# Recognizing a Strand of a YcgL Domain

A β-strand on a protein surface poses a mixed chemical problem: its backbone offers hydrogen bonds, its nonpolar side chains offer packing, and nearby charges are costly to bury without partners. Here an 81-residue helical minibinder faced such a site on a bacterial YcgL domain-containing protein. All structures and binding effects described were computed, not measured.

Target sequence: MRIYIFKSDANKELRAFSDDPSGTKLPGQFRPWHAFGVIAAGKSPPHRLPRDQIEKAIGDRGFQLWRMKPKLETA

Starting binder: SIEELESEQTELLELMQKQFSKKIKSKRKKRKLRRLVRKLKRKLRRIAKKYAGLEGGYDKAQEEMFDLMEDVQDEMAALAQ

Predicted structure:
Amino acid sequence: MRIYIFKSDANKELRAFSDDPSGTKLPGQFRPWHAFGVIAAGKSPPHRLPRDQIEKAIGDRGFQLWRMKPKLETA
Amino acid sequence: SIEELESEQTELLELMQKQFSKKIKSKRKKRKLRRLVRKLKRKLRRIAKKYAGLEGGYDKAQEEMFDLMEDVQDEMAALAQ
């Protein structure tokens, strides 16, 4: 299963995983969603997130939400 | 492989271009979007070459490509305003 990673324009710290590149399954309250990454089948997502849990959530409800901690980069 | 990673990110970049192009009415801004996409395809290729054959290179390439795509998404959204 290919997994797409989305960023919410309504909430810049909010990310989502879904198997649908259109993002139609994602919660509408955080629209618009924009896919920015693709994780190939059998590959690990970034930030050591558990792929198995993400796939289970996608199977159960069509998506998995994830809140990214803000990057505190000064340079 | 990193080549598959680059190919998949390029496909997604093209999908992003189509989605934002629908929101942009200005021909000038649409031209900027096309230039931005072309520039980013070259950057994705450079990242893939940078980490090709390196130990742990796939993970590093993935992180850099995702960071790049997130920055681009912000630029595209600004063009669509």

Binder helices 1 and 3 lay against the target strand running from W33 to I39. Each candidate made swaps in the reference, meaning the best binder so far, initially the starting design.

## E11W+E70I

Binder E11 formed a salt bridge with target R2, while E70 paired with target R15 and lay against F36. The predicted result of E11W+E70I was a large loss of affinity. No reliable binding geometry emerged, perhaps because both arginines had lost acidic partners.

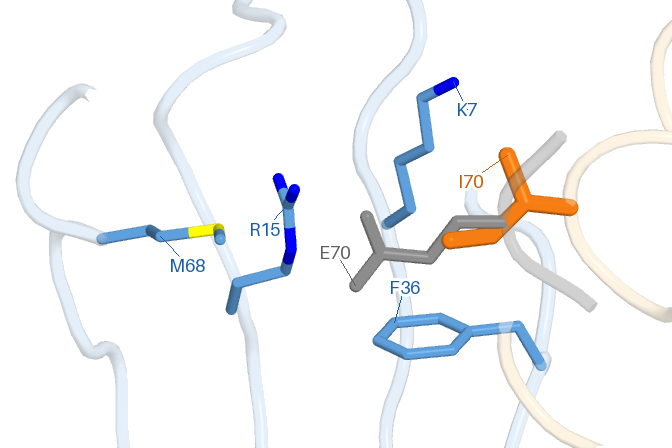
E70I is shown near target K7, R15 and F36, with the old side chain gray, the new one orange and target residues blue. Only one of the repeated predictions is pictured each time, with dashes for its possible hydrogen bonds; some don't hold up in repeat predictions, and the text doesn't count them.

## F66E+Q73Y

Binder F66 covered target I5, F36, G37, I39 and P46, and Q73 hydrogen-bonded to the backbone of target H34. F66E+Q73Y was predicted to be a setback. Its contacts were uncertain, but burying a carboxylate in that nonpolar patch would probably be costly.

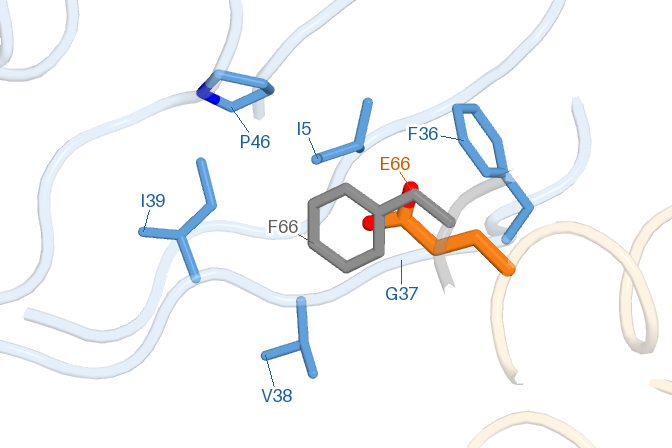
F66E is shown with target I5, F36, I39 and P46.

## E8A+F66I

Binder E8 rested on target V38 and A40, and F66 on the nonpolar patch. Following E8A+F66I, modelled binding was essentially unaltered, and the reference stayed. A8 still touched target V38, and I66 reached target F36 and P46, suggesting that an aromatic ring was dispensable at position 66.

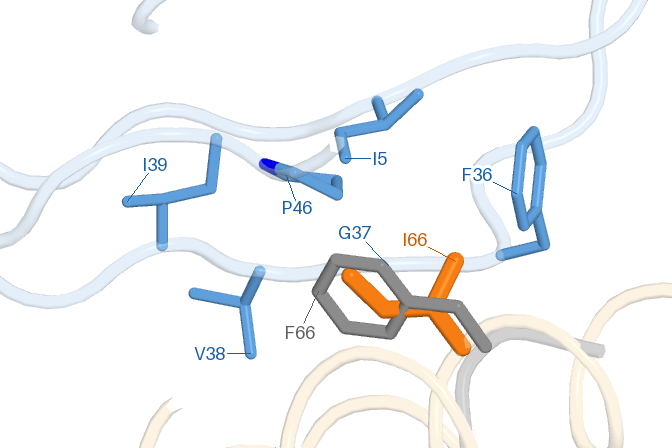
F66I is shown with target I5, F36, I39 and P46.

## L12E+D67W

Binder L12 lay along target A35, F36 and G37, whereas D67 had no lasting contact. The L12E+D67W candidate looked, by prediction, like a far worse binder than the reference. It could not be placed with confidence. A charge pressed against the strand may have lost its hydration without compensation, though the added tryptophan could also have interfered.

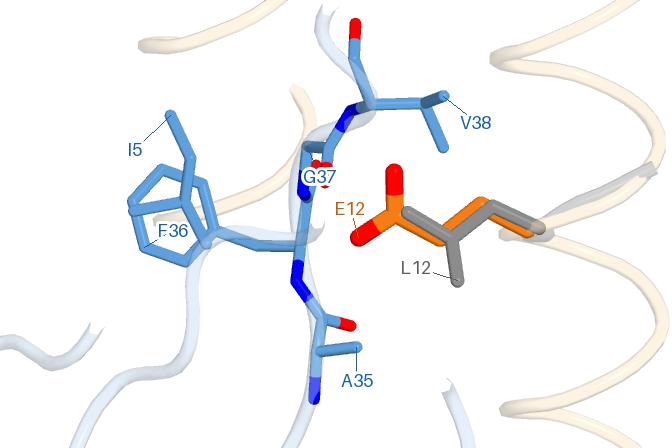
L12E, laid onto the earlier design's pose, is shown with target A35, F36 and G37.

## E8D+F66I

Binder E8, beside target V38 and A40, was shortened, and F66 on the nonpolar patch again became isoleucine. E8D+F66I seemed to enhance computed affinity and became the reference. D8 formed a salt bridge with target R2, I66 met target I5, F36, G37 and P46, and binder E63 gained contacts with target P46 and H47. Only position 8 distinguished this candidate from E8A+F66I, so aspartate outperformed alanine, probably through its charge pairing.

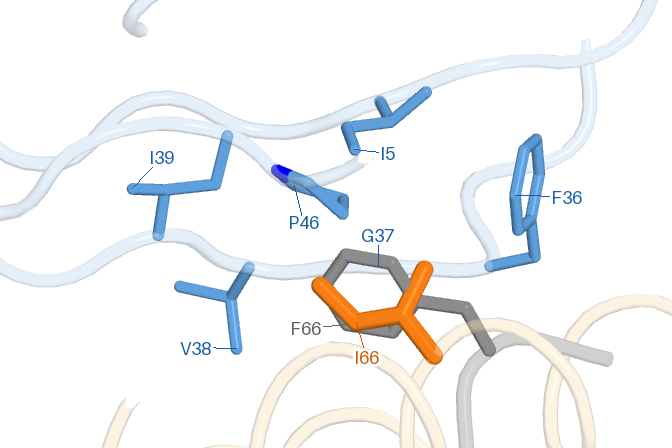
F66I is shown with target I5, F36, G37 and P46.

## L12M+M69F

Binder L12 now spanned target A35 through V38, while M69 only grazed target F36. L12M+M69F gave roughly equal predicted affinity and was not retained. M12 preserved leucine's contacts, and F69 settled against target F36. Flexible, nonpolar methionine apparently could stand in for leucine, but the extra packing brought no net benefit.

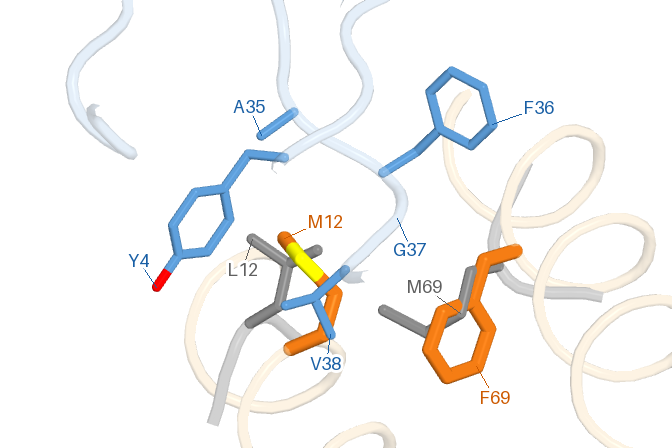
L12M+M69F is shown with target A35, F36, G37 and V38.

## L12K+E63I

Binder L12 faced the strand, and E63 touched target P46 and hydrogen-bonded to H47. L12K+E63I was likely a major setback for modelled binding. The complex was poorly defined, but burying lysine's charge and removing a hydrogen-bond acceptor were both plausible penalties.

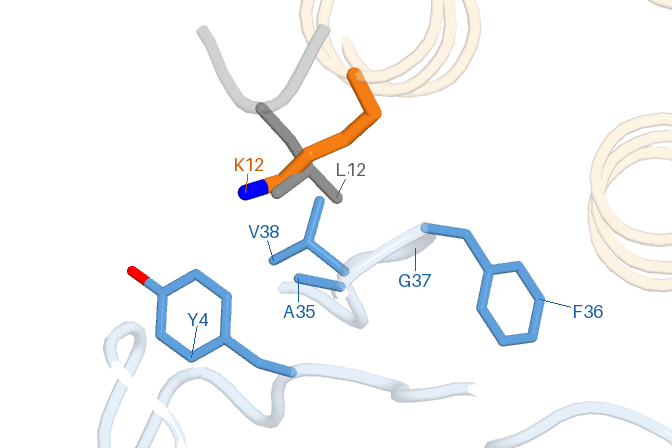
L12K is shown with target A35, F36, G37 and V38.

## M16L+E70W

Binder M16 brushed target A35 and F36, while E70 bridged target K7 and R15. Following M16L+E70W, predicted binding was sharply reduced. No dependable arrangement was found. Tryptophan could not replace glutamate's salt bridges, which may explain part of the loss.

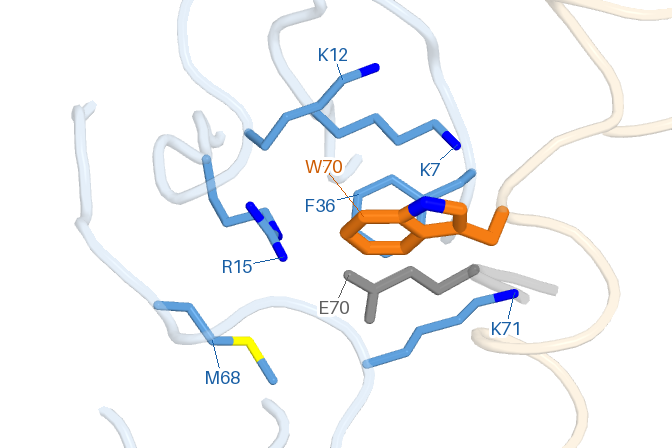
E70W is shown with target K7, K12, R15 and F36.

## L12W+E70H

Binder L12 sat against target A35 through V38, and E70 paired with target K7 and R15. The L12W+E70H candidate looked much weaker than the reference in the prediction. Its placement remained unresolved. The indole may have been too bulky for the space over the strand, and histidine lacked the negative charge.

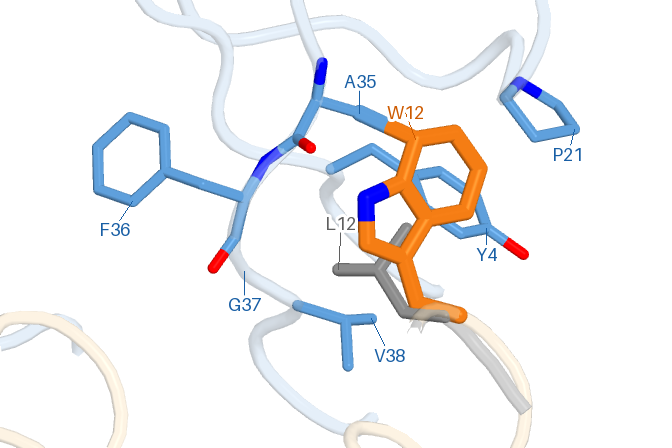
L12W is shown with target Y4, P21 and A35 through V38.

## L12A+Q73N

Two binder side chains were shortened: L12 on the strand, and Q73, then touching target H34 and F36. L12A+Q73N seemed to raise predicted affinity and was carried forward. A12 contacted target G37, and N73 target F36. Binder D8 and M16 gained packing against target V38 and F36, respectively, and binder E11 hydrogen-bonded to target Y4. Smaller side chains may have let helix 1 seat better, though neither swap was tested alone.

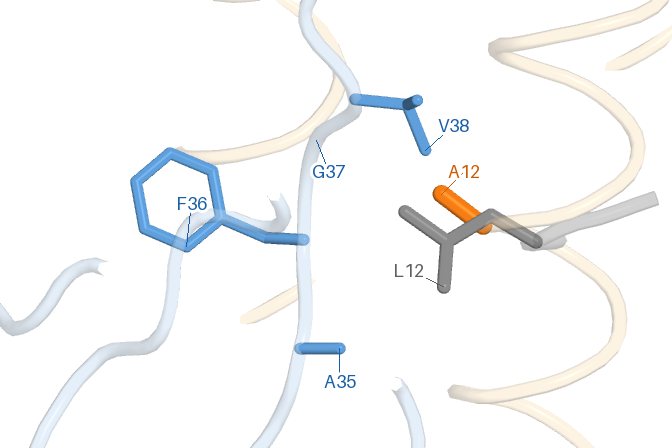
L12A is shown with target A35, F36, G37 and V38.

## M16I+E63L

Binder M16 now leaned on target F36, and E63 on target P46 and H47. M16I+E63L brought a large loss of computed affinity. No trustworthy contacts could be assigned. Leucine could not keep the hydrogen bond to target H47, and branched isoleucine may have fitted less well than methionine.

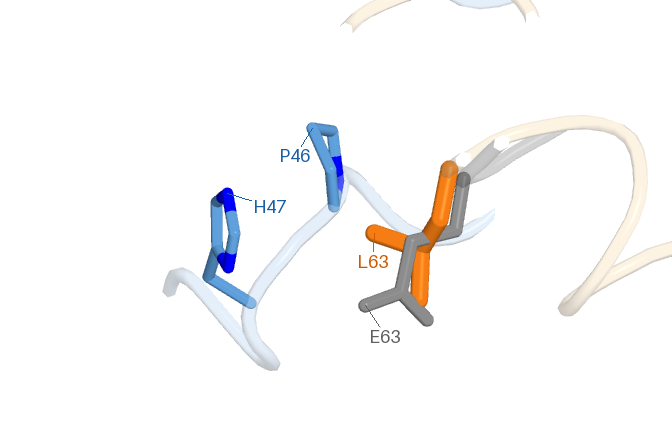
E63L is shown with target P46 and H47.

## D8N+E63D+E70M

Binder D8, E63 and E70 engaged target R2, H47 and R15, respectively. D8N+E63D+E70M was expected to be a severe setback. The binder found no convincing position, possibly because two salt-bridging charges were removed while the third acid lost reach.

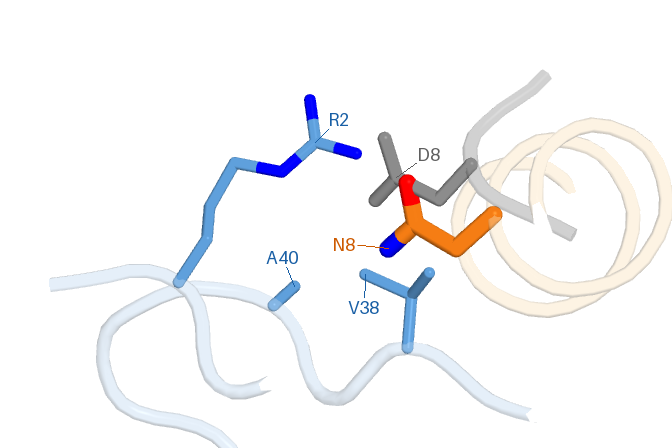
D8N is shown with target R2, V38 and A40.

## Q19K+F20H+L40A

Binder Q19 and F20 both touched target H34, while L40 in helix 2 had no persistent target partner. Following Q19K+F20H+L40A, predicted binding was enhanced, making this the reference. K19 hydrogen-bonded to the backbone of target W33 and H20 to target H34, and both kept the earlier packing. Adding polar bonds without sacrificing contact was a plausible benefit, although L40A could also have contributed.

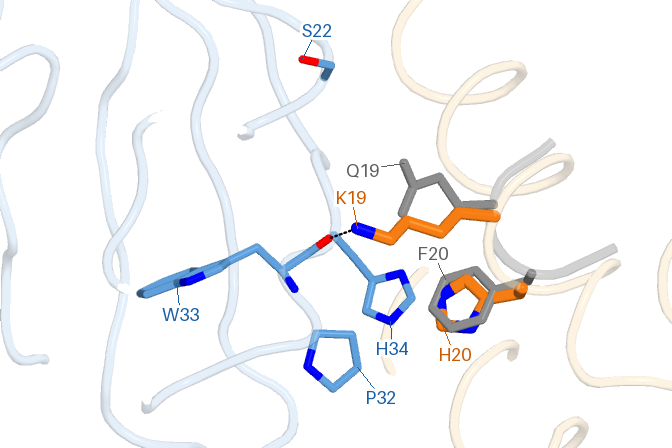
Q19K+F20H is shown with target P32, W33 and H34.

## D8I+I66F

Binder D8 paired with target R2 and touched V38, and I66 met target I5, F36 and P46. The D8I+I66F candidate looked like a far poorer binder in the model. I8 lay on target V38 and A40, and F66 covered the nonpolar patch. Position 8 lost its salt bridge, however, and hydrogen bonds from binder E11 and Q62 to target Y4 and S44 disappeared. Nonpolar contact apparently could not repay those losses.

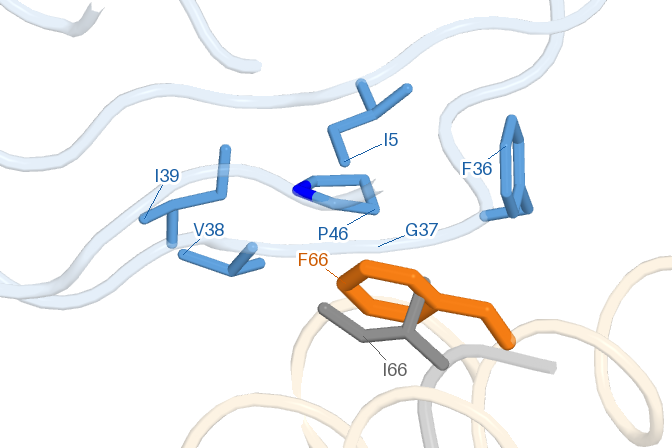
I66F is shown with target I5, F36, G37 and P46.

## E3K+K41R

Neither binder E3 in helix 1 nor K41 in helix 2 touched the target consistently. E3K+K41R seemed to enhance modelled affinity, and both swaps were kept. The new residues made no stable target contacts either, so the contacts did not explain the gain.

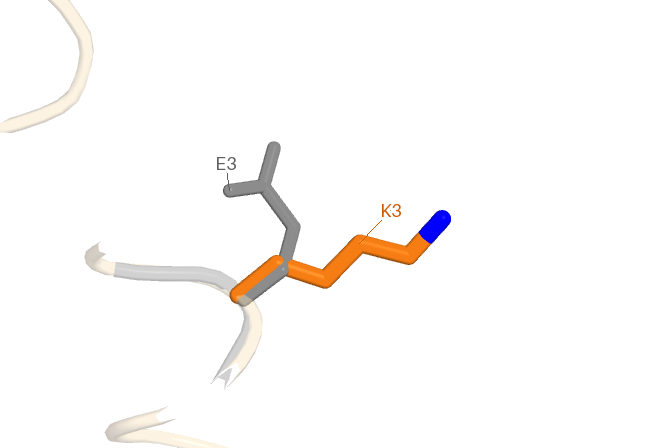
E3K is shown with no target residue close enough to draw.

## L15V+D74T

Binder L15 skimmed target Y4, P21 and A35, and D74 formed a salt bridge with target K7. L15V+D74T produced a steep fall in predicted affinity. V15 lost touch with the target, T74 offered target K7 only a hydrogen bond, and binder E11 let go of target Y4. Both weaker charge pairing and a looser helix 1 may have mattered.

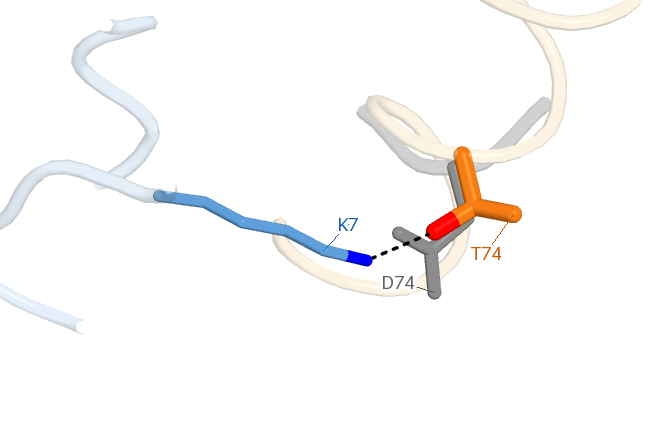
D74T is shown with target K7.

## M16L+Q81Y

Binder M16 rested on target F36, and the terminal Q81 scarcely reached target K12. M16L+Q81Y was likely a large setback for computed binding. L16 touched target H34, A35 and F36, Y81 had no regular partner, and binder E11 lost its packing against target Y4. Leucine's branching may have disturbed helix 1, but the contacts did not clearly account for so large a loss.

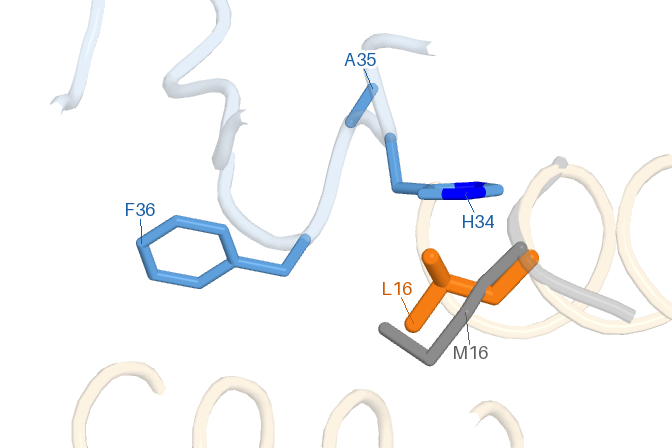
M16L is shown with target H34, A35 and F36.

## What the site favored

The best design was the reference established by E3K+K41R, which also carried E8D+F66I, L12A+Q73N and Q19K+F20H+L40A. It was predicted to bind far better than the start, with a confidently modelled interface.

Final binder: SIKELESDQTEALELMQKKHSKKIKSKRKKRKLRRLVRKARRKLRRIAKKYAGLEGGYDKAQEEMIDLMEDVNDEMAALAQ

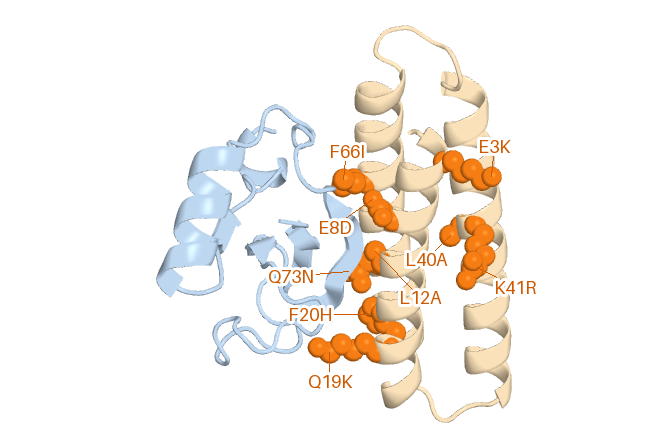
The final complex is shown with the target pale blue, the binder pale orange and side chains that differ from the start as orange spheres.

Because swaps came in groups, most positional preferences remained inferences. The predictions favored a compact nonpolar center on the binder: alanine at 12 over target F36 and G37, methionines at 16 and 69 against target F36, and isoleucine at 66 against target I5 and P46.

Around that center they favored acids, with binder D8 and E11 facing target R2, E63 and D67 facing target H47, E70 facing target R15, and D74 facing target K7. Binder Q9, K19 and Q62 supplied hydrogen bonds to the target backbone, while H20 bonded to target H34 and K23 paired with target D9.

The swaps to avoid, on the same predictions, were those that put a charge at binder position 12 or 66, tryptophan at 12 or a branched side chain at 16, and those that gave up the binder's D8, E11, E63, E70 or D74.